Engineer: Which surface of the target does this minibinder cover?

Analyst: A largely hydrophobic helical stretch and the neighbouring loops of a DUF1569 domain-containing protein from Flavobacteriaceae. Nothing here comes from a binding experiment; all structures and effects are model predictions.

Engineer: The target sequence is: MPYPSIFEVATLAENKKRLDQLTPKTSPLWGKMSSAQMLAHLNKTYDTSRGKIRIEMDPFMHFFIKTFLKKTIVGNKPYPKNAKTNPYYLVTEIKDFEEEKSKLLQNMQWAFEKGSDYFEGRLTRSFGHLTAKEWSNLFQKHLDHHFQQFGV

The starting binder is: DREKLKKELIKLFPESSDEEDKEKFLRKLDKVFEIQDQDLSEEELKKIAKEFIKLLSLVNPRKAEIVKRMFDMFNGQ

This is the structural model for those sequences.
């Protein structure tokens, strides 16, 4: 049940292996995203965490997410299949598959190189402070969910 | 902060709300603030969230739909 830590080399290697199985033509088992759009969606989570982009939500939405969704998002249970994409993170534009793949590789490498000490206790806008384990779950569950969505 | 959030939420009421529905929602909100200090299970949180969304829908259906979409994304249905 527990997800592997993104801060371990074996986890990084397995995620890279799964990513290498994708092609621009790989179709999802559910939902409507292209493979390139799915990669861009994953990259948006990293970009937000790295401070490269800011997703605007009103204070009530941050409160609701922190109060009711945090444990589910950063906990050990997988996301449900066929869930609609978070509208704040939705990608509908045409995307370049190779560009998004390269960016995701860089993002996964970045999180691995920063390590658990960097992430421990860092503040988020919607979850408050997260432990390194919660950060690892945040990224790993999201990767695993969408890799499964695309059969890899 | 709770008071700042309450002021934001009062702005939601002018659209359509009955005073009794407003009071039900505010009482639920106060209970929700209390659970932020508690370590509730995922199942307990889901139950409370569903009740909260239902009451929110009585005072602001548009906001409730957005919140329900977020809730369903991570909890199914």
């Amino acid at each position: 049940m527990p997800y592997p830590s993104i801060f371990e080399v074996a986890t990084l290697a397995e995620n890279k292996k799964r990513l290498d199985q994708l092609t621009p033509k790989t179709s999802p088992l559910w939902g409507k995203m292209s493979s390139a759009q799915m990669l861009a969606h994953l990259n948006k989570t990293y970009d937000t965490s790295r401070g490269k982009i800011r997703i605007e939500m009103d204070p009530f939405m941050h409160f609701f997410i922190k109060t009711f969704l945090k444990k589910t998002i950063v906990g050990n249970k997988p996301y449900p299949k066929n869930a609609k994409t978070n509208p704040y993170y939705l990608v509908t534009e045409i995307k370049d598959f190779e560009e998004e793949k390269s960016k995701l590789l860089q993002n996964m490498q970045w999180a691995f190189e920063k390590g658990s000490d960097y992430f421990e206790g860092r503040l988020t806008r919607s979850f408050g402070h997260l432990t390194a384990k919660e950060w690892s779950n945040l990224f790993q569950k999201h990767l695993d969910h969408h890799f499964q969505q695309f059969g890899v | 902060d709770r008071e700042k959030l309450k002021k934001e939420l009062i702005k939601l009421f002018p659209e359509s709300s009955d005073e009794e529905d407003k009071e039900k929602f505010l009482r639920k909100l106060d209970k929700v603030f209390e659970i932020q200090d508690q370590d509730l299970s995922e199942e307990e949180l889901k139950k409370i969230a569903k009740e909260f969304i239902k009451l929110l829908s009585l005072v602001n259906p548009r906001k409730a739909e957005i919140v329900k979409r977020m809730f369903d994304m991570f909890n199914g249905q």

How do we compare mutations in the binder?

Analyst: Each design is built on the reference, the best binder so far, and replaces it only if predicted binding improves.

Engineer: Take L5I/E42D/K63W. Binder L5 touches target F60 and F63, E42 forms a salt bridge with target K77, and K63 pairs with target D58 beside F60.

Analyst: Predicted affinity decreases. I5 loses target F60, while D42 bridges to target K71 and K77. W63 lies against target D58, F60 and M61 but cannot form a salt bridge, and binder D39 loses its own with K71. Those losses may matter, though no single mutation can be blamed.

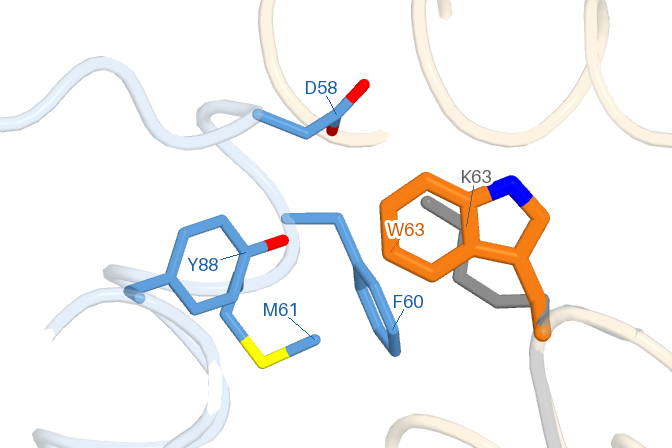
K63W near target D58, F60, M61 and Y88, with the old side chain gray, the new one orange and target residues blue. Dashes in these pictures mark polar contacts in a single prediction; some don't hold up in repeat predictions, and the text doesn't count them.

Engineer: What about Q36G? This helix 2 glutamine contacts target F63 and hydrogen-bonds to T67.

Analyst: Predicted binding is essentially unchanged. Glycine makes no lasting contact, while binder E42 gains a hydrogen bond to target T72. The glutamine's bond appears dispensable.

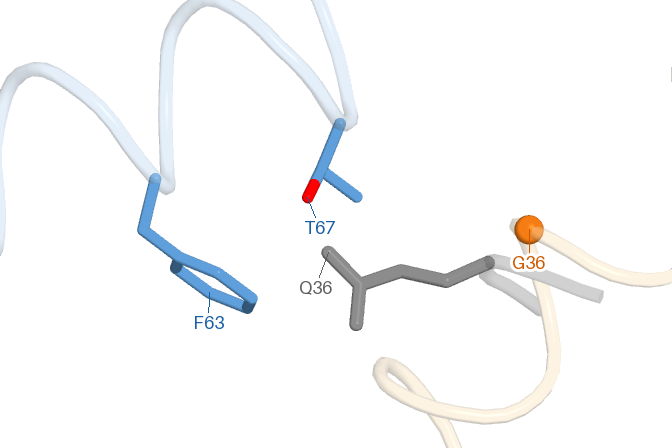
Q36G beside target F63 and T67.

Engineer: And A49I, in helix 3, where alanine rests against target F68?

Analyst: It is strongly disfavored by the calculation, which cannot place the binder reliably. There are no contacts to interpret, but a bulky, branched side chain probably lacks room here.

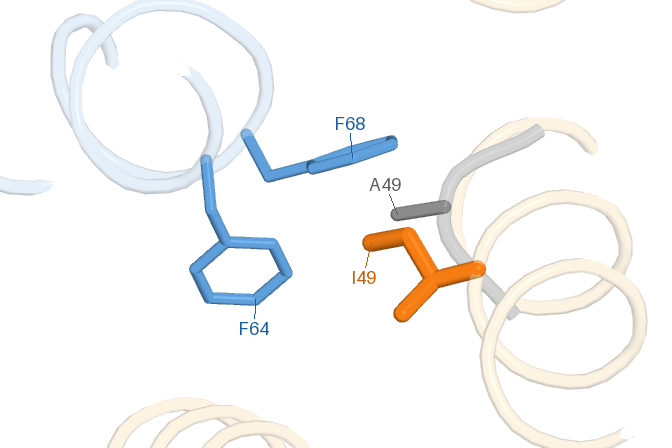
A49I with target F64 and F68.

Engineer: F33W enlarges a helix 2 ring that meets target F63.

Analyst: Predicted affinity stays about level. Tryptophan keeps that contact, binder F52 also reaches target F63, and binder Q36 loses its hydrogen bond. Either aromatic seems to serve.

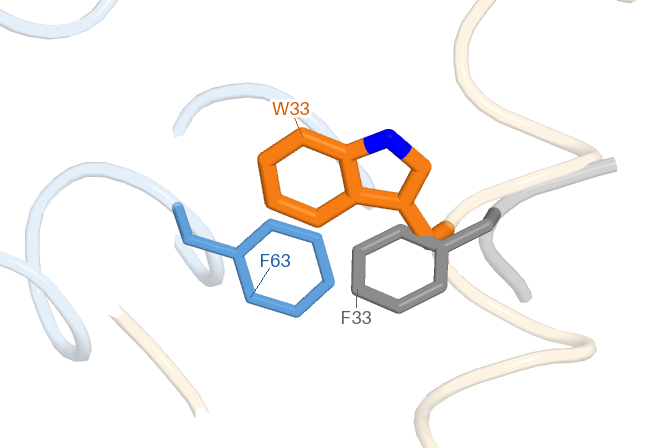
F33W next to target F63.

Engineer: How about S41R/L56M/D72Y? Binder L56 sits against target F60, while S41 and D72 only graze target K71 and P80, respectively.

Analyst: Predicted binding is sharply reduced, and no dependable complex emerges. Arginine near a target lysine could be repulsive, or methionine could fit F60 poorly, but the cause is unresolved.

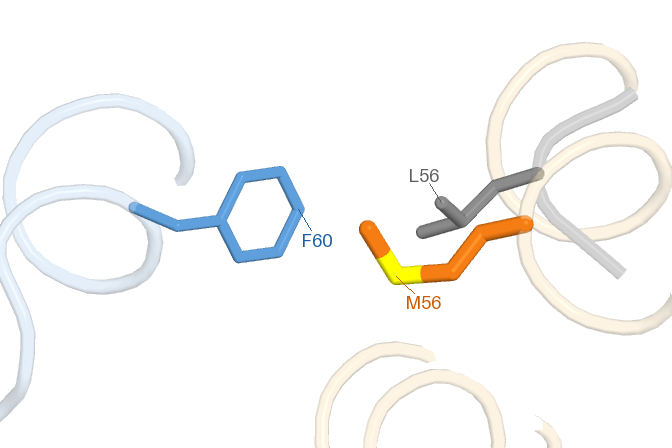
L56M beside target F60.

Engineer: M73I changes a helix 4 methionine lying along target loop residues K84, T85 and N86.

Analyst: Predicted affinity increases, so this becomes the reference. Isoleucine keeps target K84 and N86 but drops T85, and binder M70 loses target I65. The contacts don't explain the gain; perhaps a less flexible side chain settles against the loop at lower cost.

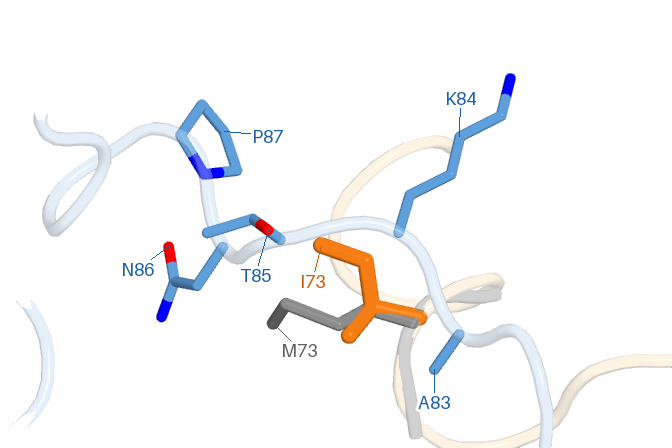
M73I along target A83, K84, T85, N86 and P87.

Engineer: What happens with V32E/I66M? Binder V32 contacts target F63 and F68, and I66 just brushes target M61 and Y88.

Analyst: The calculation disfavors the pair. E32 keeps only F68, M66 remains marginal, and binder F74 loses target L69. Putting a charge among aromatic rings is a plausible cost, though it is not isolated.

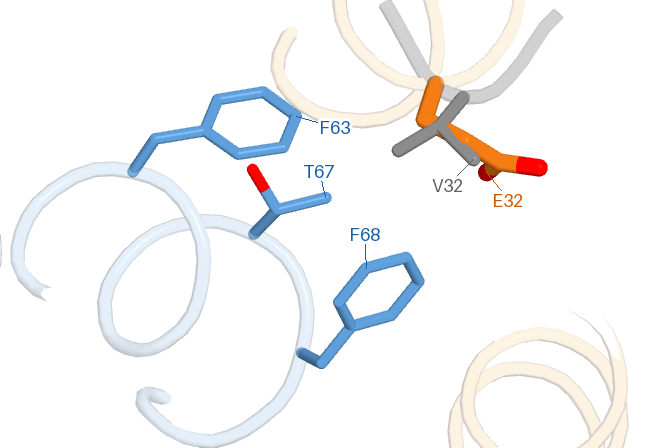
V32E with target F63, T67 and F68.

Engineer: Consider F74Y/G76P. Binder F74 lies against target L69, I73 and Y79, and G76, in the following loop, is in faint contact with target P80.

Analyst: Predicted binding is improved, and both mutations join M73I in the reference. Tyrosine retains the old partners and adds target T72, while proline rests against P80. Wider coverage and a stiffer tail could each contribute.

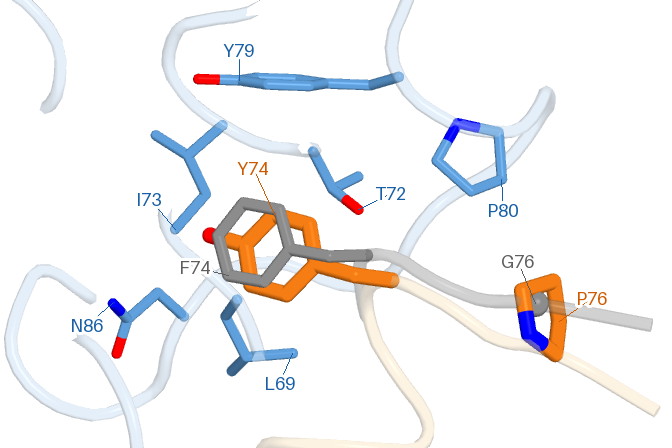
F74Y/G76P among target L69, T72, I73, Y79, P80 and N86.

Engineer: F52L shrinks a helix 3 residue nestled among target F60, F64 and F68.

Analyst: Predicted affinity hardly moves. Leucine loses F64, but binder F25 reaches target F60 and binder L45 reaches target F68. Neighbouring hydrophobic residues may compensate.

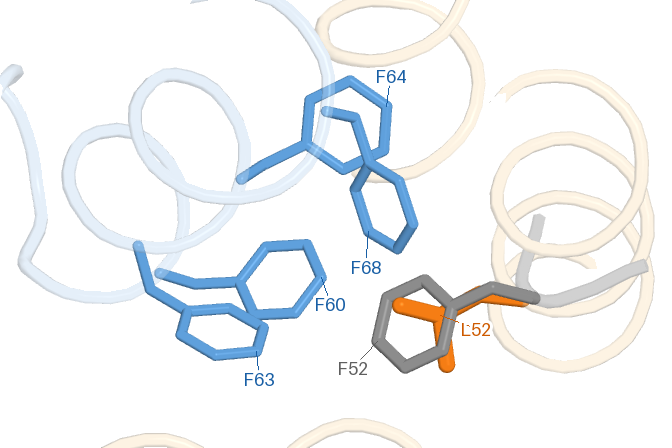
F52L amid target F60, F63, F64 and F68.

Engineer: And L45F? That helix 3 leucine leans on target K71.

Analyst: Predicted binding is reduced. The ring loses K71 and only skims target T67 and F68; binder I35 also loses T67, and binder E42 trades its hydrogen bond to target T72 for a salt bridge with K77. Leucine probably fits the lysine's hydrocarbon stem better.

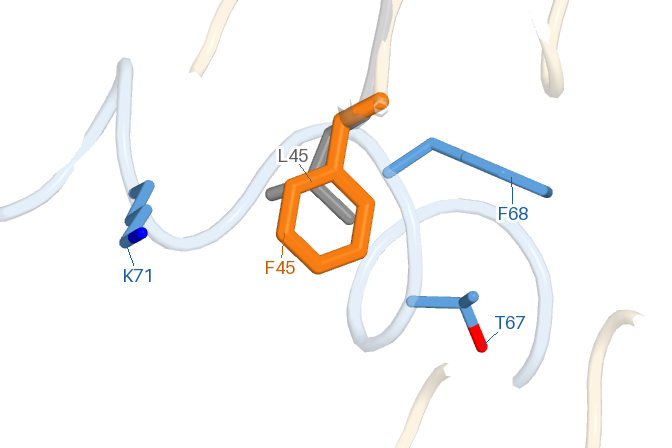
L45F near target T67, F68 and K71.

Engineer: A49G removes the methyl group that meets target F68.

Analyst: The calculation is roughly indifferent. Glycine has little contact with F68, and binder E42 adds packing against target T72. Taken with A49I, this suggests that the position needs to be small, with the methyl optional.

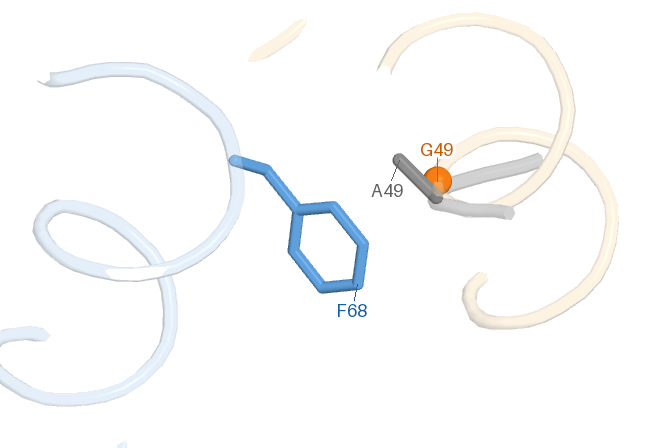
A49G opposite target F68.

Engineer: What of L9F/A49G/K63Y? Binder L9 touches target F60, A49 meets target F68, and K63 has its salt bridge to target D58.

Analyst: This combination is favored by the calculation and becomes the reference. F9 spans target P59, F60 and F63, while Y63 hydrogen-bonds to D58 and covers F60. G49 stays marginal. Binder L12 and F25 also meet F60, although binder L5 loses target F63. Since A49G alone is neutral, the gain probably comes from one or both aromatics enclosing F60.

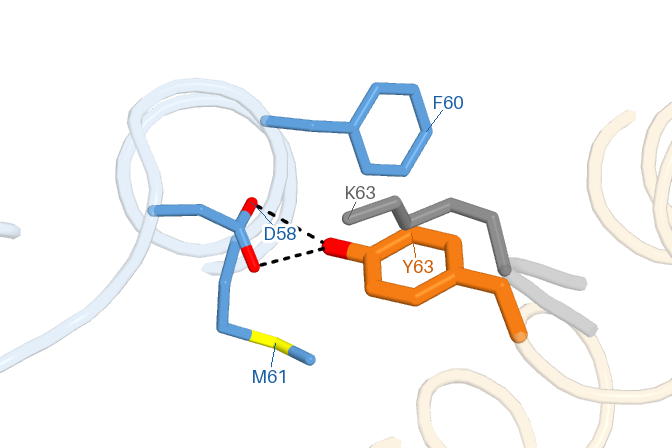
K63Y with target D58, F60 and M61.

Engineer: M70W replaces a helix 4 methionine now surrounded by target M61, I65, L69, N86 and Y88.

Analyst: Predicted affinity falls. Tryptophan keeps all those partners and adds target M57, so lost contacts are not the explanation. A flexible chain may follow this pocket better than a large, rigid ring.

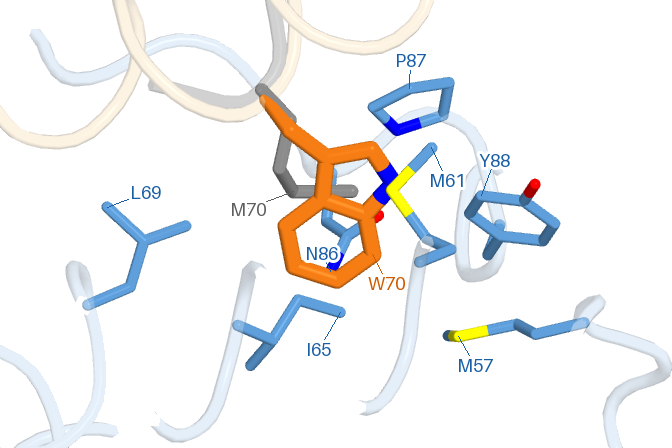
M70W among target M57, M61, I65, L69, N86, P87 and Y88.

Engineer: How does L40A/I53F fare? The backbone of binder L40 hydrogen-bonds to target K71, and I53 contacts target F64.

Analyst: Predicted affinity decreases steeply. A40 preserves the backbone bond, but F53 has no stable partner on the target. Binder I35 loses target T67 and F68, and binder F9 loses target P59. Either mutation might disturb how the binder's helices sit together.

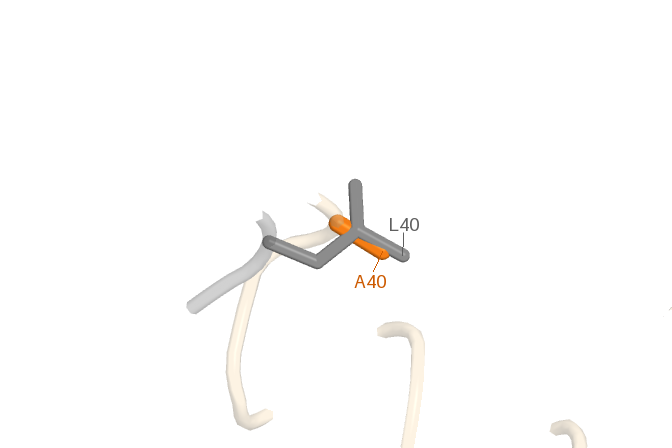
Close-up of L40A in the binder.

Engineer: What about I53V alone, at that same contact with target F64?

Analyst: Predicted binding is about the same. Valine still reaches F64, with some contacts shifting elsewhere, so a slightly smaller branched side chain appears sufficient.

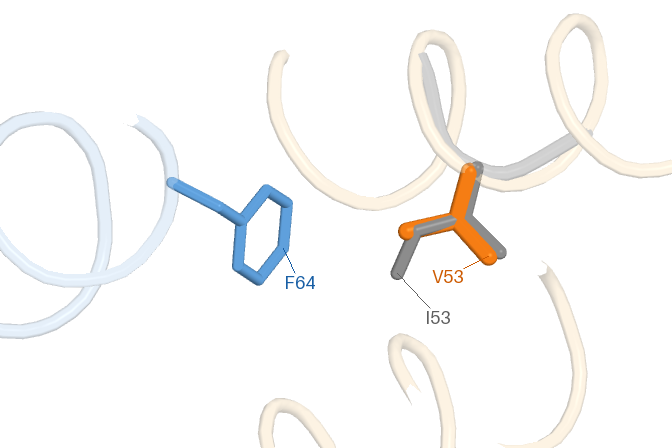
I53V next to target F64.

Engineer: Take F9P/F25M/F71L. Binder F9 covers target P59, F60 and F63, binder F25 meets target F60, and binder F71 meets target F64.

Analyst: The calculation heavily disfavors it. P9 and M25 make no persistent target contact, although L71 keeps F64 and binder L5 takes over F9's partners. Proline probably disrupts helix 1, and F60 loses aromatic neighbours, but these effects cannot be separated.

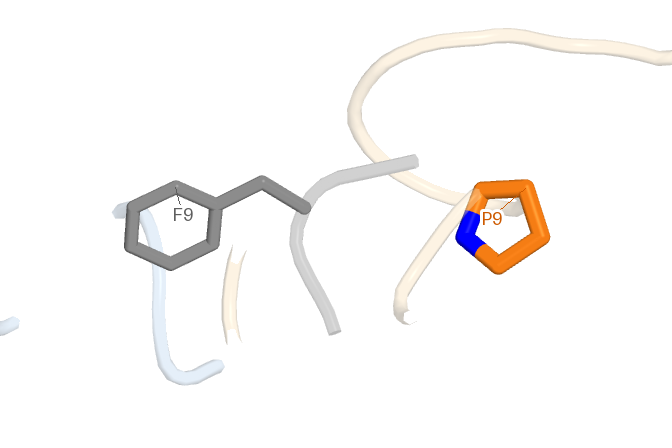
F9P, with the old binder superimposed on the new pose.

Engineer: Which design is best overall?

Analyst: The one carrying L9F/A49G/K63Y/M73I/F74Y/G76P. Its predicted binding is far better than that of the start, and its interface is modelled with confidence.

Its sequence is: DREKLKKEFIKLFPESSDEEDKEKFLRKLDKVFEIQDQDLSEEELKKIGKEFIKLLSLVNPRYAEIVKRMFDIYNPQ

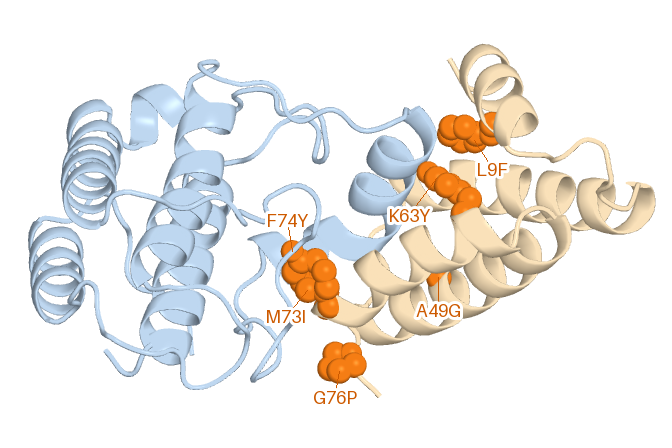
The final complex, with the target pale blue, the binder pale orange and side chains that differ from the start as orange spheres.

Engineer: So what does this target want from a binder?

Analyst: The predictions favor a close hydrophobic fit around target F60, F63, F64 and F68. In the binder, that means aromatics at 9, 25 and 33, phenylalanine or leucine at 52, isoleucine or valine at 53, and alanine or glycine at 49, supported by V32, L56, V67 and F71. Binder Y63 offers both a ring for target F60 and a hydrogen bond for D58.

Toward the target's loops, the favored binder has flexible M70, branched I73, and Y74 with P76. Binder D39, the L40 backbone and L45 hold target K71, whereas binder Q36 seems optional.

The calculations argue against extra bulk at binder positions 45, 49 and 70. Less certainly, because these come with other mutations, they discourage a charge at 32, phenylalanine at 53 and proline within helix 1.